Client: The target is the flagellar secretion chaperone FliS from Actinomycetota: MSSYAAPRAARDAYRDNAVLTASPAGLVVMLYDGIGRFLRQAAAAMEDGDRATASARMQRAEAIISELQVTLDHERGGEISGRLAEIYGFWRRHLDAARVEQDPTKLRHVISQAAELRGAFAAISG

My starting nanobody, numbered sequentially along its chain, is: EVQLLESGGGLVQPGGSLRLSCAASGRTSSIRIMGWFRQAPGKGREFVATINLIFDSTYYGDSVKGRFTISRDNSKNTAYLQMNSLRAEDTAVYYCAALARLRLRGVVSENYDYWGQGTQVTVSS

The two are predicted to dock like this:
């Protein structure tokens, strides 16, 4: 079971290492907000039985997760970048399971974790 | 690999309108941003407009804001540039470009991965 890395630890690493990710903090916040928005749309579509819309919304969220993964700088981010990578990997597996099972509760789990990380990064970006 | 094909250029009178299209083919699932740039004779390449394909957000160069609109067709991997209230200074070769990475704005031409061959827009009496 993946660790749900503490948002404070991610924030502290960001301050101490200005290149924790290759993207500006503002872009990172936008990406987390997008995951939340698209997965809420996907969950609603699943509850309506609209598999096509659910899949399309999940695909947008998956593209965002890919961008987050590509921006990680493991050489500069150290242990915190590794923990973020584990969280993002968990999100991908959770979305894969949600798609197969058509389970909106798995989507809401990812939404909650994205909101938590979003809050930490937003506090840093001001 | 991604290929970009522009269409819709031509000759138009001042105050007129044109709609440019840019169809993407190949590995289009990797595209994150599509944009338009233009180059007038003897000048450098100027940013015109971008659309983010994940968020559908748009951004415009100051010289075209309010007159030009970028949009896309979700089903066809096609971006459009609607150009209204055209002026002589809009005369240029217009290039479609695509980025495989997200940027906040995508205004720097040197960052773009793929380019079309361009389509001529001429605004003349």
């Amino acid at each position: 079971m993946s660790s749900y890395a503490a948002p404070r630890a991610a924030r502290d690493a960001y301050r101490d290492n200005a290149v924790l990710t290759a993207s500006p903090a503002g872009l990172v916040v936008m990406l987390y907000d997008g995951i939340g928005r698209f997965l809420r749309q996907a969950a609603a579509a699943m509850e309506d039985g609209d598999r096509a819309t659910a899949s399309a919304r999940m695909q947008r969220a998956e593209a965002i997760i890919s961008e987050l993964q590509v921006t990680l700088d493991h050489e500069r981010g150290g242990e915190i970048s590794g923990r973020l990578a584990e969280i993002y990997g968990f999100w991908r597996r959770h979305l894969d399971a949600a798609r197969v099972e058509q389970d909106p509760t798995k989507l809401r789990h990812v939404i909650s974790q994205a909101a938590e990380l979003r809050g930490a990064f937003a506090a840093i970006s001001g | 690999e991604v290929q970009l094909l522009e269409s819709g250029g031509g000759l138009v009178q001042p105050g007129g309108s044109l709609r440019l299209s840019c169809a993407a083919s190949g590995r289009t699932s990797s595209i994150r941003i599509m944009g338009w740039f233009r180059q007038a004779p003897g000048k450098g390449r100027e940013f015109v407009a971008t659309i983010n394909l994940i968020f559908d957000s748009t951004y415009y160069g100051d010289s075209v804001k309010g007159r030009f609109t970028i949009s896309r067709d979700n089903s066809k991997n096609t971006a459009y540039l609607q150009m209204n209230s055209l002026r002589a200074e809009d005369t240029a070769v217009y290039y479609c470009a695509a980025l495989a990475r997200l940027r906040l704005r995508g205004v720097v031409s040197e960052n773009y991965d793929y380019w079309g061959q361009g389509t001529q827009v001429t605004v003349s009496s």

Consultant: Every structure and binding outcome here is computed, not measured.

Client: For the first round, choose one label for R to L at position 103: beneficial, detrimental, or neutral.

Consultant: Beneficial, by prediction. The binder's R103, in CDR3, has no stable partner. Leucine rests against target L27, L31 and E67, and its backbone hydrogen-bonds to E67. A nonpolar side chain probably suits those two helical leucines better than a charged one. Binder Y59 also gains packing against target D16, and binder R101 against E67. This becomes the parent sequence.

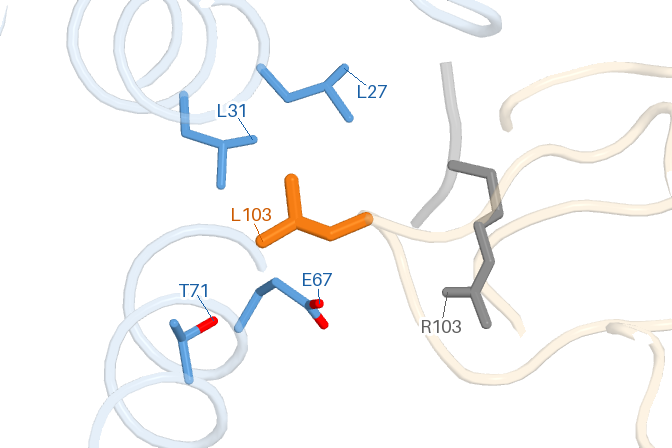
R to L at position 103, with the old binder laid onto the new pose, shows the old side chain in gray, the new in orange, and target L27, L31, E67 and T71 in blue. Throughout, dashed lines are the polar contacts of just the one model drawn; only those that persist from model to model count as bonds in the text.

Client: Is L to S at position 103 likely to strengthen binding?

Consultant: No, it is predicted to weaken it greatly. The binder can no longer be placed reliably on the target. Serine is probably too small and polar to cover target L27 and L31, so leucine stays.

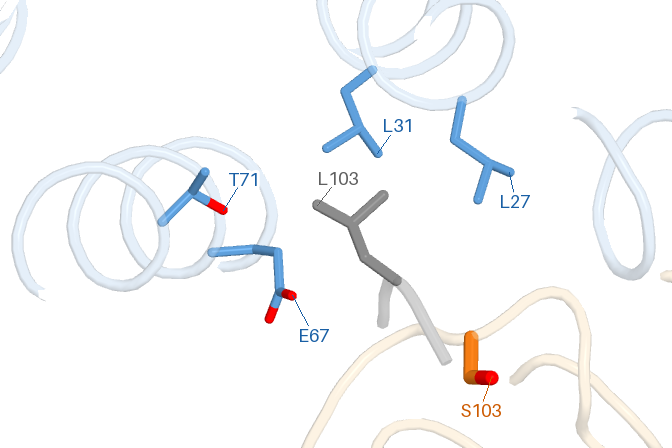
L to S at position 103 is laid onto the parent's pose beside target L27, L31, E67 and T71.

Client: I'm thinking about G to Y at position 106. Worth it?

Consultant: Probably, yes. A gain in binding is predicted. This CDR3 glycine makes no lasting contact, whereas tyrosine lies against target L20 and the binder shifts its pose. The ring plausibly covers nonpolar surface that glycine cannot reach. The edit joins the parent sequence.

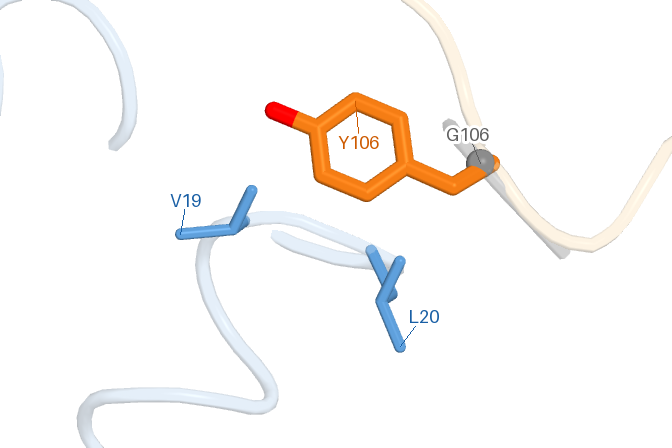
G to Y at position 106 is shown with target V19 and L20.

Client: Is L to R at position 102 a gain-of-affinity edit?

Consultant: No, predicted affinity falls sharply. The binder's L102, in CDR3, packs against target E67 and hydrogen-bonds to it through the backbone. Arginine might seem a natural partner for glutamate, but no dependable pose emerges. Its length and charge may disturb that close backbone approach. The parent sequence stands.

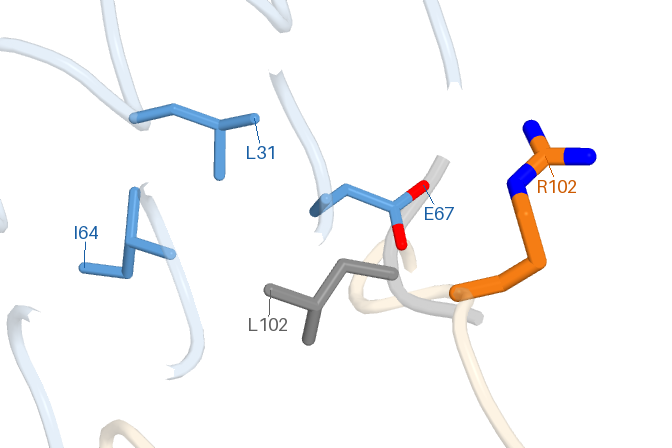
L to R at position 102 is laid onto the parent's pose near target L31, I64 and E67.

Client: Which label fits L to F at position 53, R to D at position 101 and R to A at position 105 together?

Consultant: Strongly detrimental in the prediction, with no credible pose, so none is kept. In the parent sequence, CDR2's L53 only grazes target R60, and CDR3's R105 has no regular partner. Binder R101 forms a salt bridge with target E67 and packs against E67 and V70. Aspartate would put like charges together there, a plausible cause, although this round cannot separate the edits.

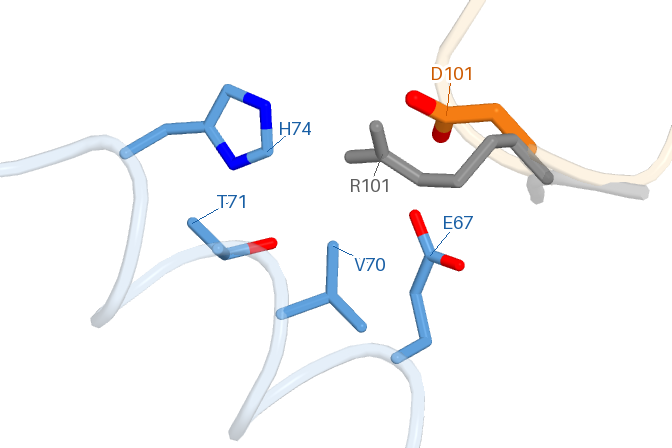
R to D at position 101 is laid onto the parent's pose beside target E67, V70, T71 and H74.

Client: Are T to I at position 58, R to N at position 105 and D to H at position 113 likely to strengthen binding?

Consultant: Yes, stronger binding is predicted. Binder positions 58, in CDR2, and 113, in CDR3, make no sustained contact before or after. The new N105 settles against target L20, which the arginine does not. The pose also moves, and binder I54 gains packing against target R60. The shorter, neutral asparagine may fit better beside leucine, but the credit belongs to the set. All three enter the parent sequence.

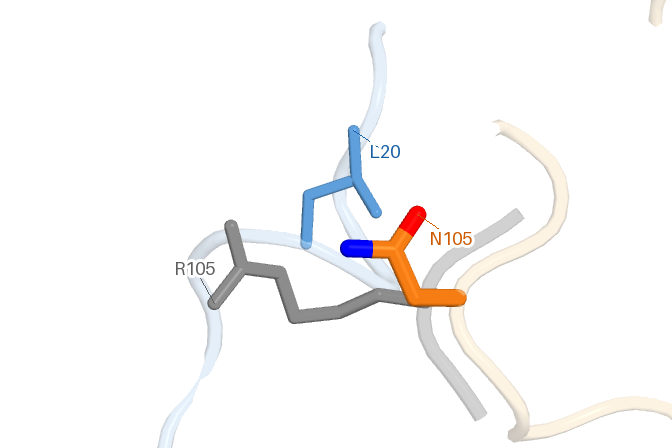
R to N at position 105 is shown with target L20.

Client: I'm considering F to W at position 55, R to N at position 101 and L to Q at position 104. Worth it?

Consultant: Probably not; binding is predicted to fall steeply, and the placement becomes uncertain. The binder's F55, in CDR2, nestles among target L31, G34, F38 and I64, where tryptophan may be too bulky. Asparagine at 101 cannot form the salt bridge to target E67, while CDR3's L104 has only a glancing contact with target V19 to lose. Any of these could contribute, and all are dropped.

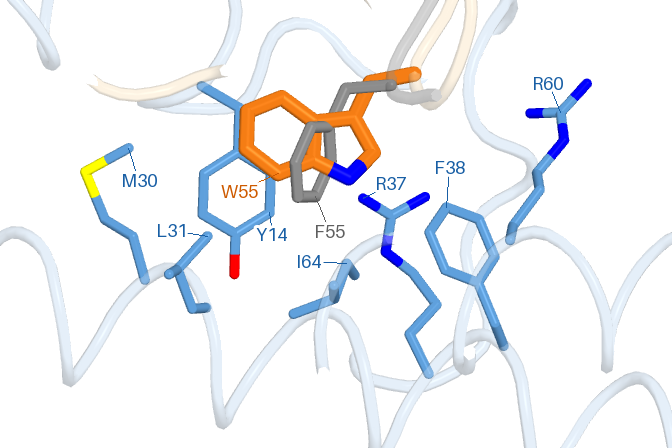
F to W at position 55 is laid onto the parent's pose among target residues including L31, F38 and I64.

Client: Do Y to Q at position 59, L to K at position 102 and L to I at position 103 give a gain in affinity?

Consultant: No, they greatly reduce predicted affinity and leave no reliable pose. In the parent sequence, CDR2's Y59 leans on target N17, L102 now meets target I64 as well as E67, and L103 covers target L27 and L31. The edits remove a ring, add a charge beside nonpolar surface and move a side-chain branch nearer a hydrogen-bonded backbone. Their separate costs are unknown, and none carries forward.

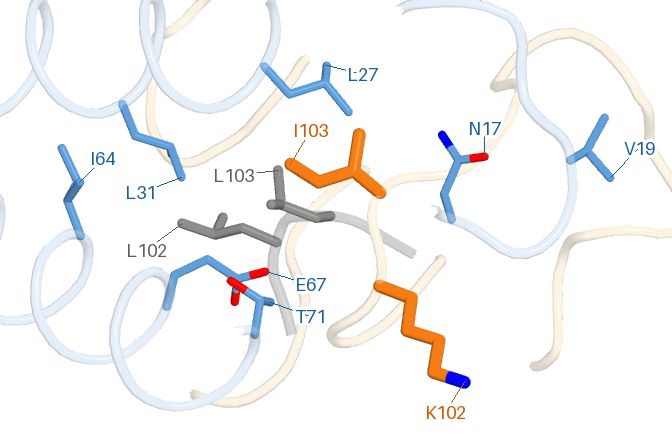
L to I at position 103 and L to K at position 102 appear with target residues including L27, L31, I64 and E67.

Client: Choose one label for R to I at position 32.

Consultant: Detrimental, with a large predicted loss. The binder's R32, in CDR1, lies against target A63, and the isoleucine variant finds no convincing pose. That modest contact hardly explains so large an effect, though arginine's reach or its charge near target E67 may matter. Arginine stays.

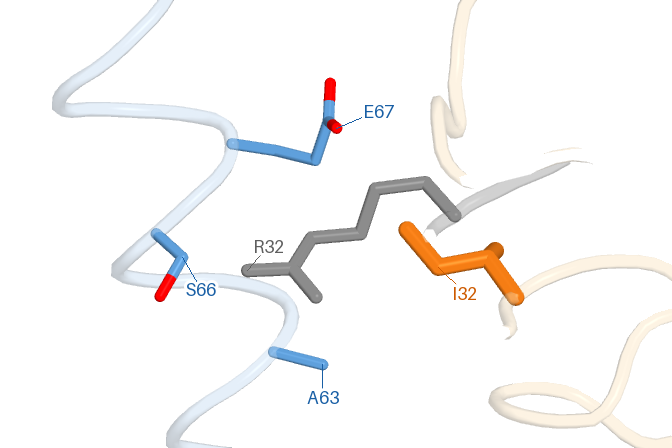
R to I at position 32 is shown with target A63, S66 and E67.

Client: Is D to Y at position 56 likely to strengthen binding?

Consultant: No, much weaker binding is expected. The binder's D56, in CDR2, forms a salt bridge with target R60. Tyrosine removes the charge and adds bulk, and either could explain why the complex cannot be modelled with confidence. The parent sequence keeps aspartate.

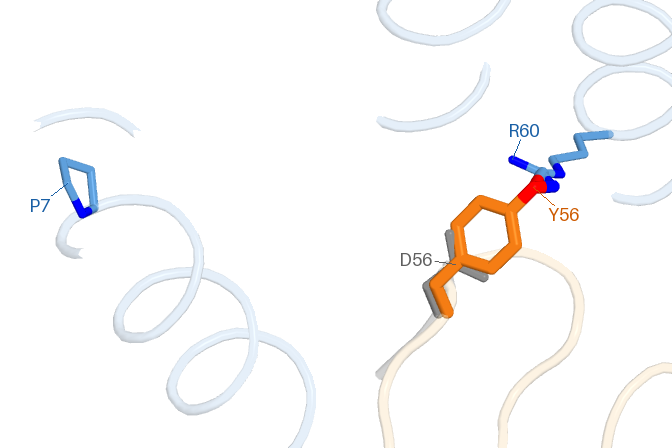
D to Y at position 56 is shown with target P7 and R60.

Client: What about R to K at position 101? Worth it?

Consultant: Probably not; a large drop in binding is predicted, with no trustworthy pose. Lysine keeps the positive charge, so charge alone seems insufficient. Arginine's longer reach and flat, hydrogen-bonding tip may be what lets it pair with target E67 while lying against V70. The edit is set aside.

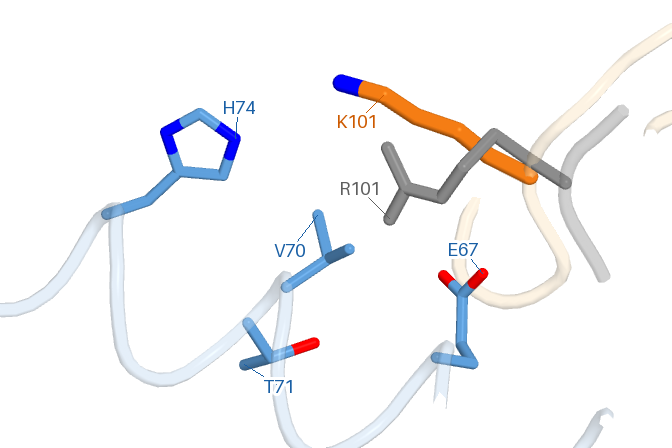
R to K at position 101 is shown with target E67, V70, T71 and H74.

Client: Does affinity improve with Y to F at position 59, R to M at position 101 and Y to W at position 106?

Consultant: No, modelled affinity is far lower. Binder F59 still meets target N17, but M101 has no salt bridge and merely brushes target E67 and H74. In the current parent sequence, Y106 hydrogen-bonds to target N17 and packs against V19; tryptophan only rests against N17.

The pose shifts too. Binder R32 trades target A63 for a salt bridge with E67, and binder I54 loses its packing against target R60 and A63. Binder F55 and L102 pick up target M30 and L31, respectively. These new contacts apparently fail to repay the losses, and no edit is kept.

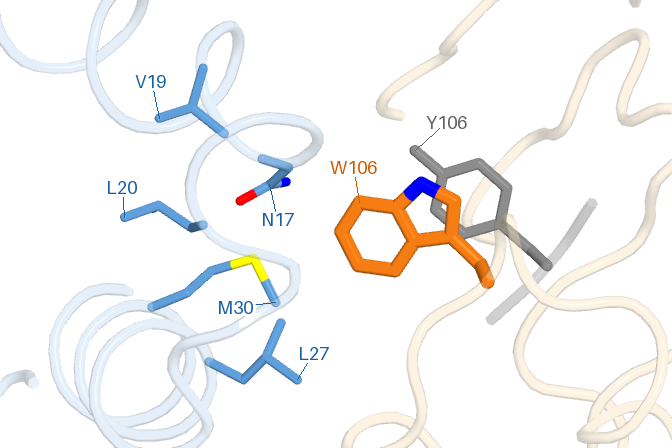
Y to W at position 106 is shown with target N17, V19, L20, L27 and M30.

Client: Beneficial, detrimental, or neutral: Y to G at position 106?

Consultant: Predicted to be heavily detrimental. Returning to glycine gives up the hydrogen bond to target N17 and the packing against V19. As the pose moves, binder F55 loses target G34 and binder N105 loses target L20. This suggests that tyrosine helps seat the wider interface, and it stays.

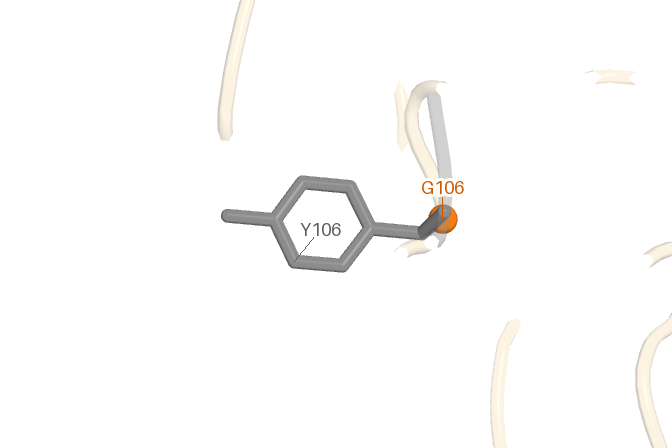
Y to G at position 106 is shown with the old binder laid onto the new pose and no target residue near enough to draw.

Client: Is R to Q at position 101 likely to strengthen binding?

Consultant: No, the prediction is far weaker binding, without a settled pose. Glutamine can form hydrogen bonds, but it is shorter and uncharged, so it probably cannot replace arginine against target E67 and V70. The parent sequence is unchanged.

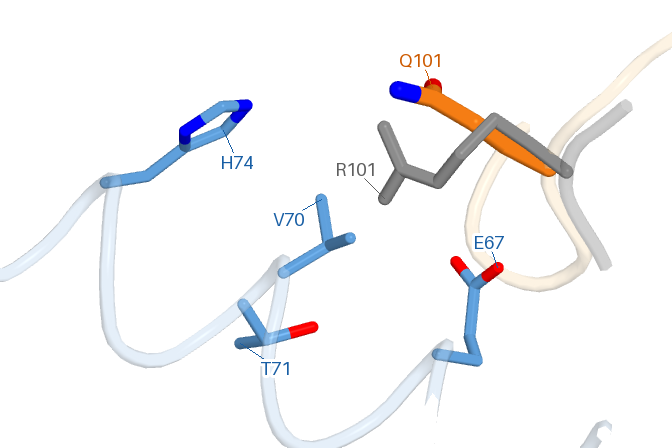
R to Q at position 101 is shown with target E67, V70, T71 and H74.

Client: I'm thinking about R to H at position 101. Worth it?

Consultant: Probably not; computed binding falls a long way. Histidine only skims target E67 and V70, with no salt bridge. Binder L103 also loses its backbone hydrogen bond to E67, while binder I54 and L102 lose packing against target R60 and I64, respectively. A short, mostly neutral ring seems unable to hold the loop in place, so arginine remains.

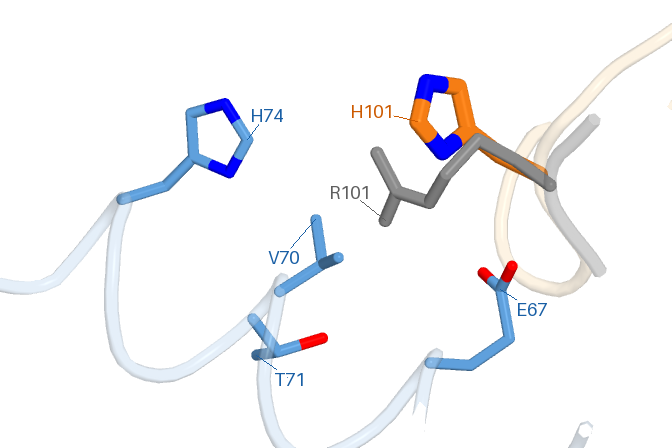
R to H at position 101 is shown with target E67, V70, T71 and H74.

Client: On the current parent sequence, is L to R at position 102 a gain-of-affinity edit?

Consultant: No, predicted affinity again drops sharply, and no reliable pose appears. Leucine sits against target I64 and E67, with its backbone bonded to E67. The same result in two backgrounds suggests that this spot accommodates a long, charged side chain poorly. Leucine is retained.

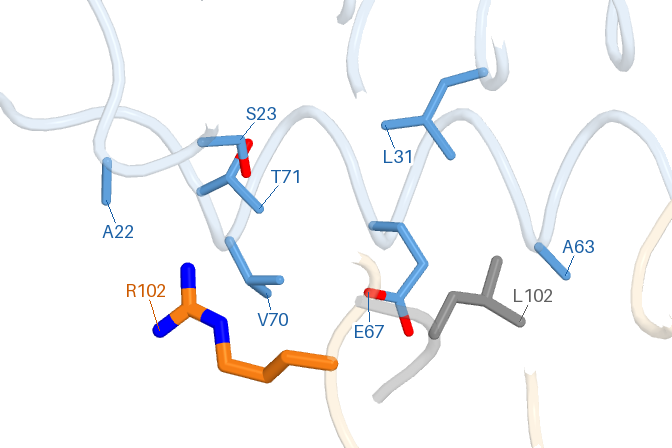
L to R at position 102 appears with target residues including L31, A63, E67 and V70.

Client: Choose one label for I to T at position 58, L to S at position 103 and N to R at position 105 together.

Consultant: Severely detrimental, by prediction, with the placement unresolved. Binder I58 has no persistent contact to lose, but L103 covers target L27 and L31, and N105 meets target L20. Serine at 103 is very costly alone in the second round, so it may be enough here, though the two reversions could contribute. None is adopted.

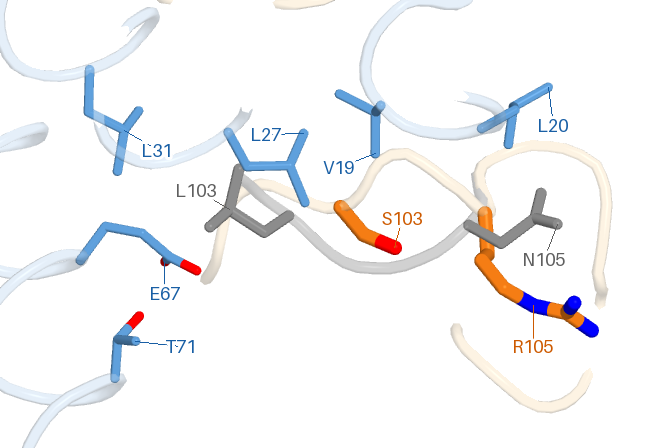
L to S at position 103 and N to R at position 105 are laid onto the parent's pose near target residues including L20, L27, L31 and E67.

Client: Which design is best overall?

Consultant: The parent sequence from round six. It carries T to I at position 58, R to L at position 103, R to N at position 105, G to Y at position 106 and D to H at position 113. Its predicted binding is far better than the starting design's, with moderate confidence in the modelled interface.

Its sequence is: EVQLLESGGGLVQPGGSLRLSCAASGRTSSIRIMGWFRQAPGKGREFVATINLIFDSIYYGDSVKGRFTISRDNSKNTAYLQMNSLRAEDTAVYYCAALARLLLNYVVSENYHYWGQGTQVTVSS

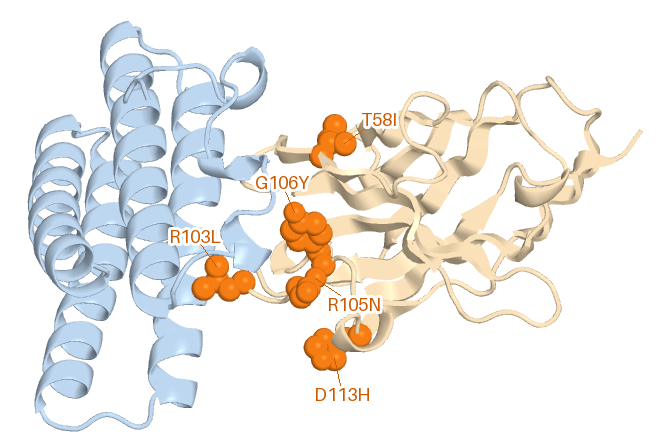
The whole final complex shows the target in pale blue and the binder in pale orange, with side chains that differ from the start as orange spheres.

Client: What does this target want from a binder?

Consultant: The predictions favor a CDR3 built around target E67: arginine at 101 for the salt bridge, and leucines at 102 and 103, whose backbones bond to E67 while their side chains cover target I64, L27 and L31. They also favor tyrosine at 106 beside target N17 and V19, aspartate at 56 opposite target R60, and arginine at 32 by target A63. Binder F55 fills the nonpolar patch around target F38, I54 bonds to target R60 through its backbone, and N105 meets target L20, though no round isolates those three.

The predictions argue against replacing binder R101, even with lysine, and against arginine at 102, serine at 103, glycine at 106, tyrosine at 56 or isoleucine at 32. They favor keeping both salt bridges and adding uncharged packing from CDR3 positions that otherwise lack a partner.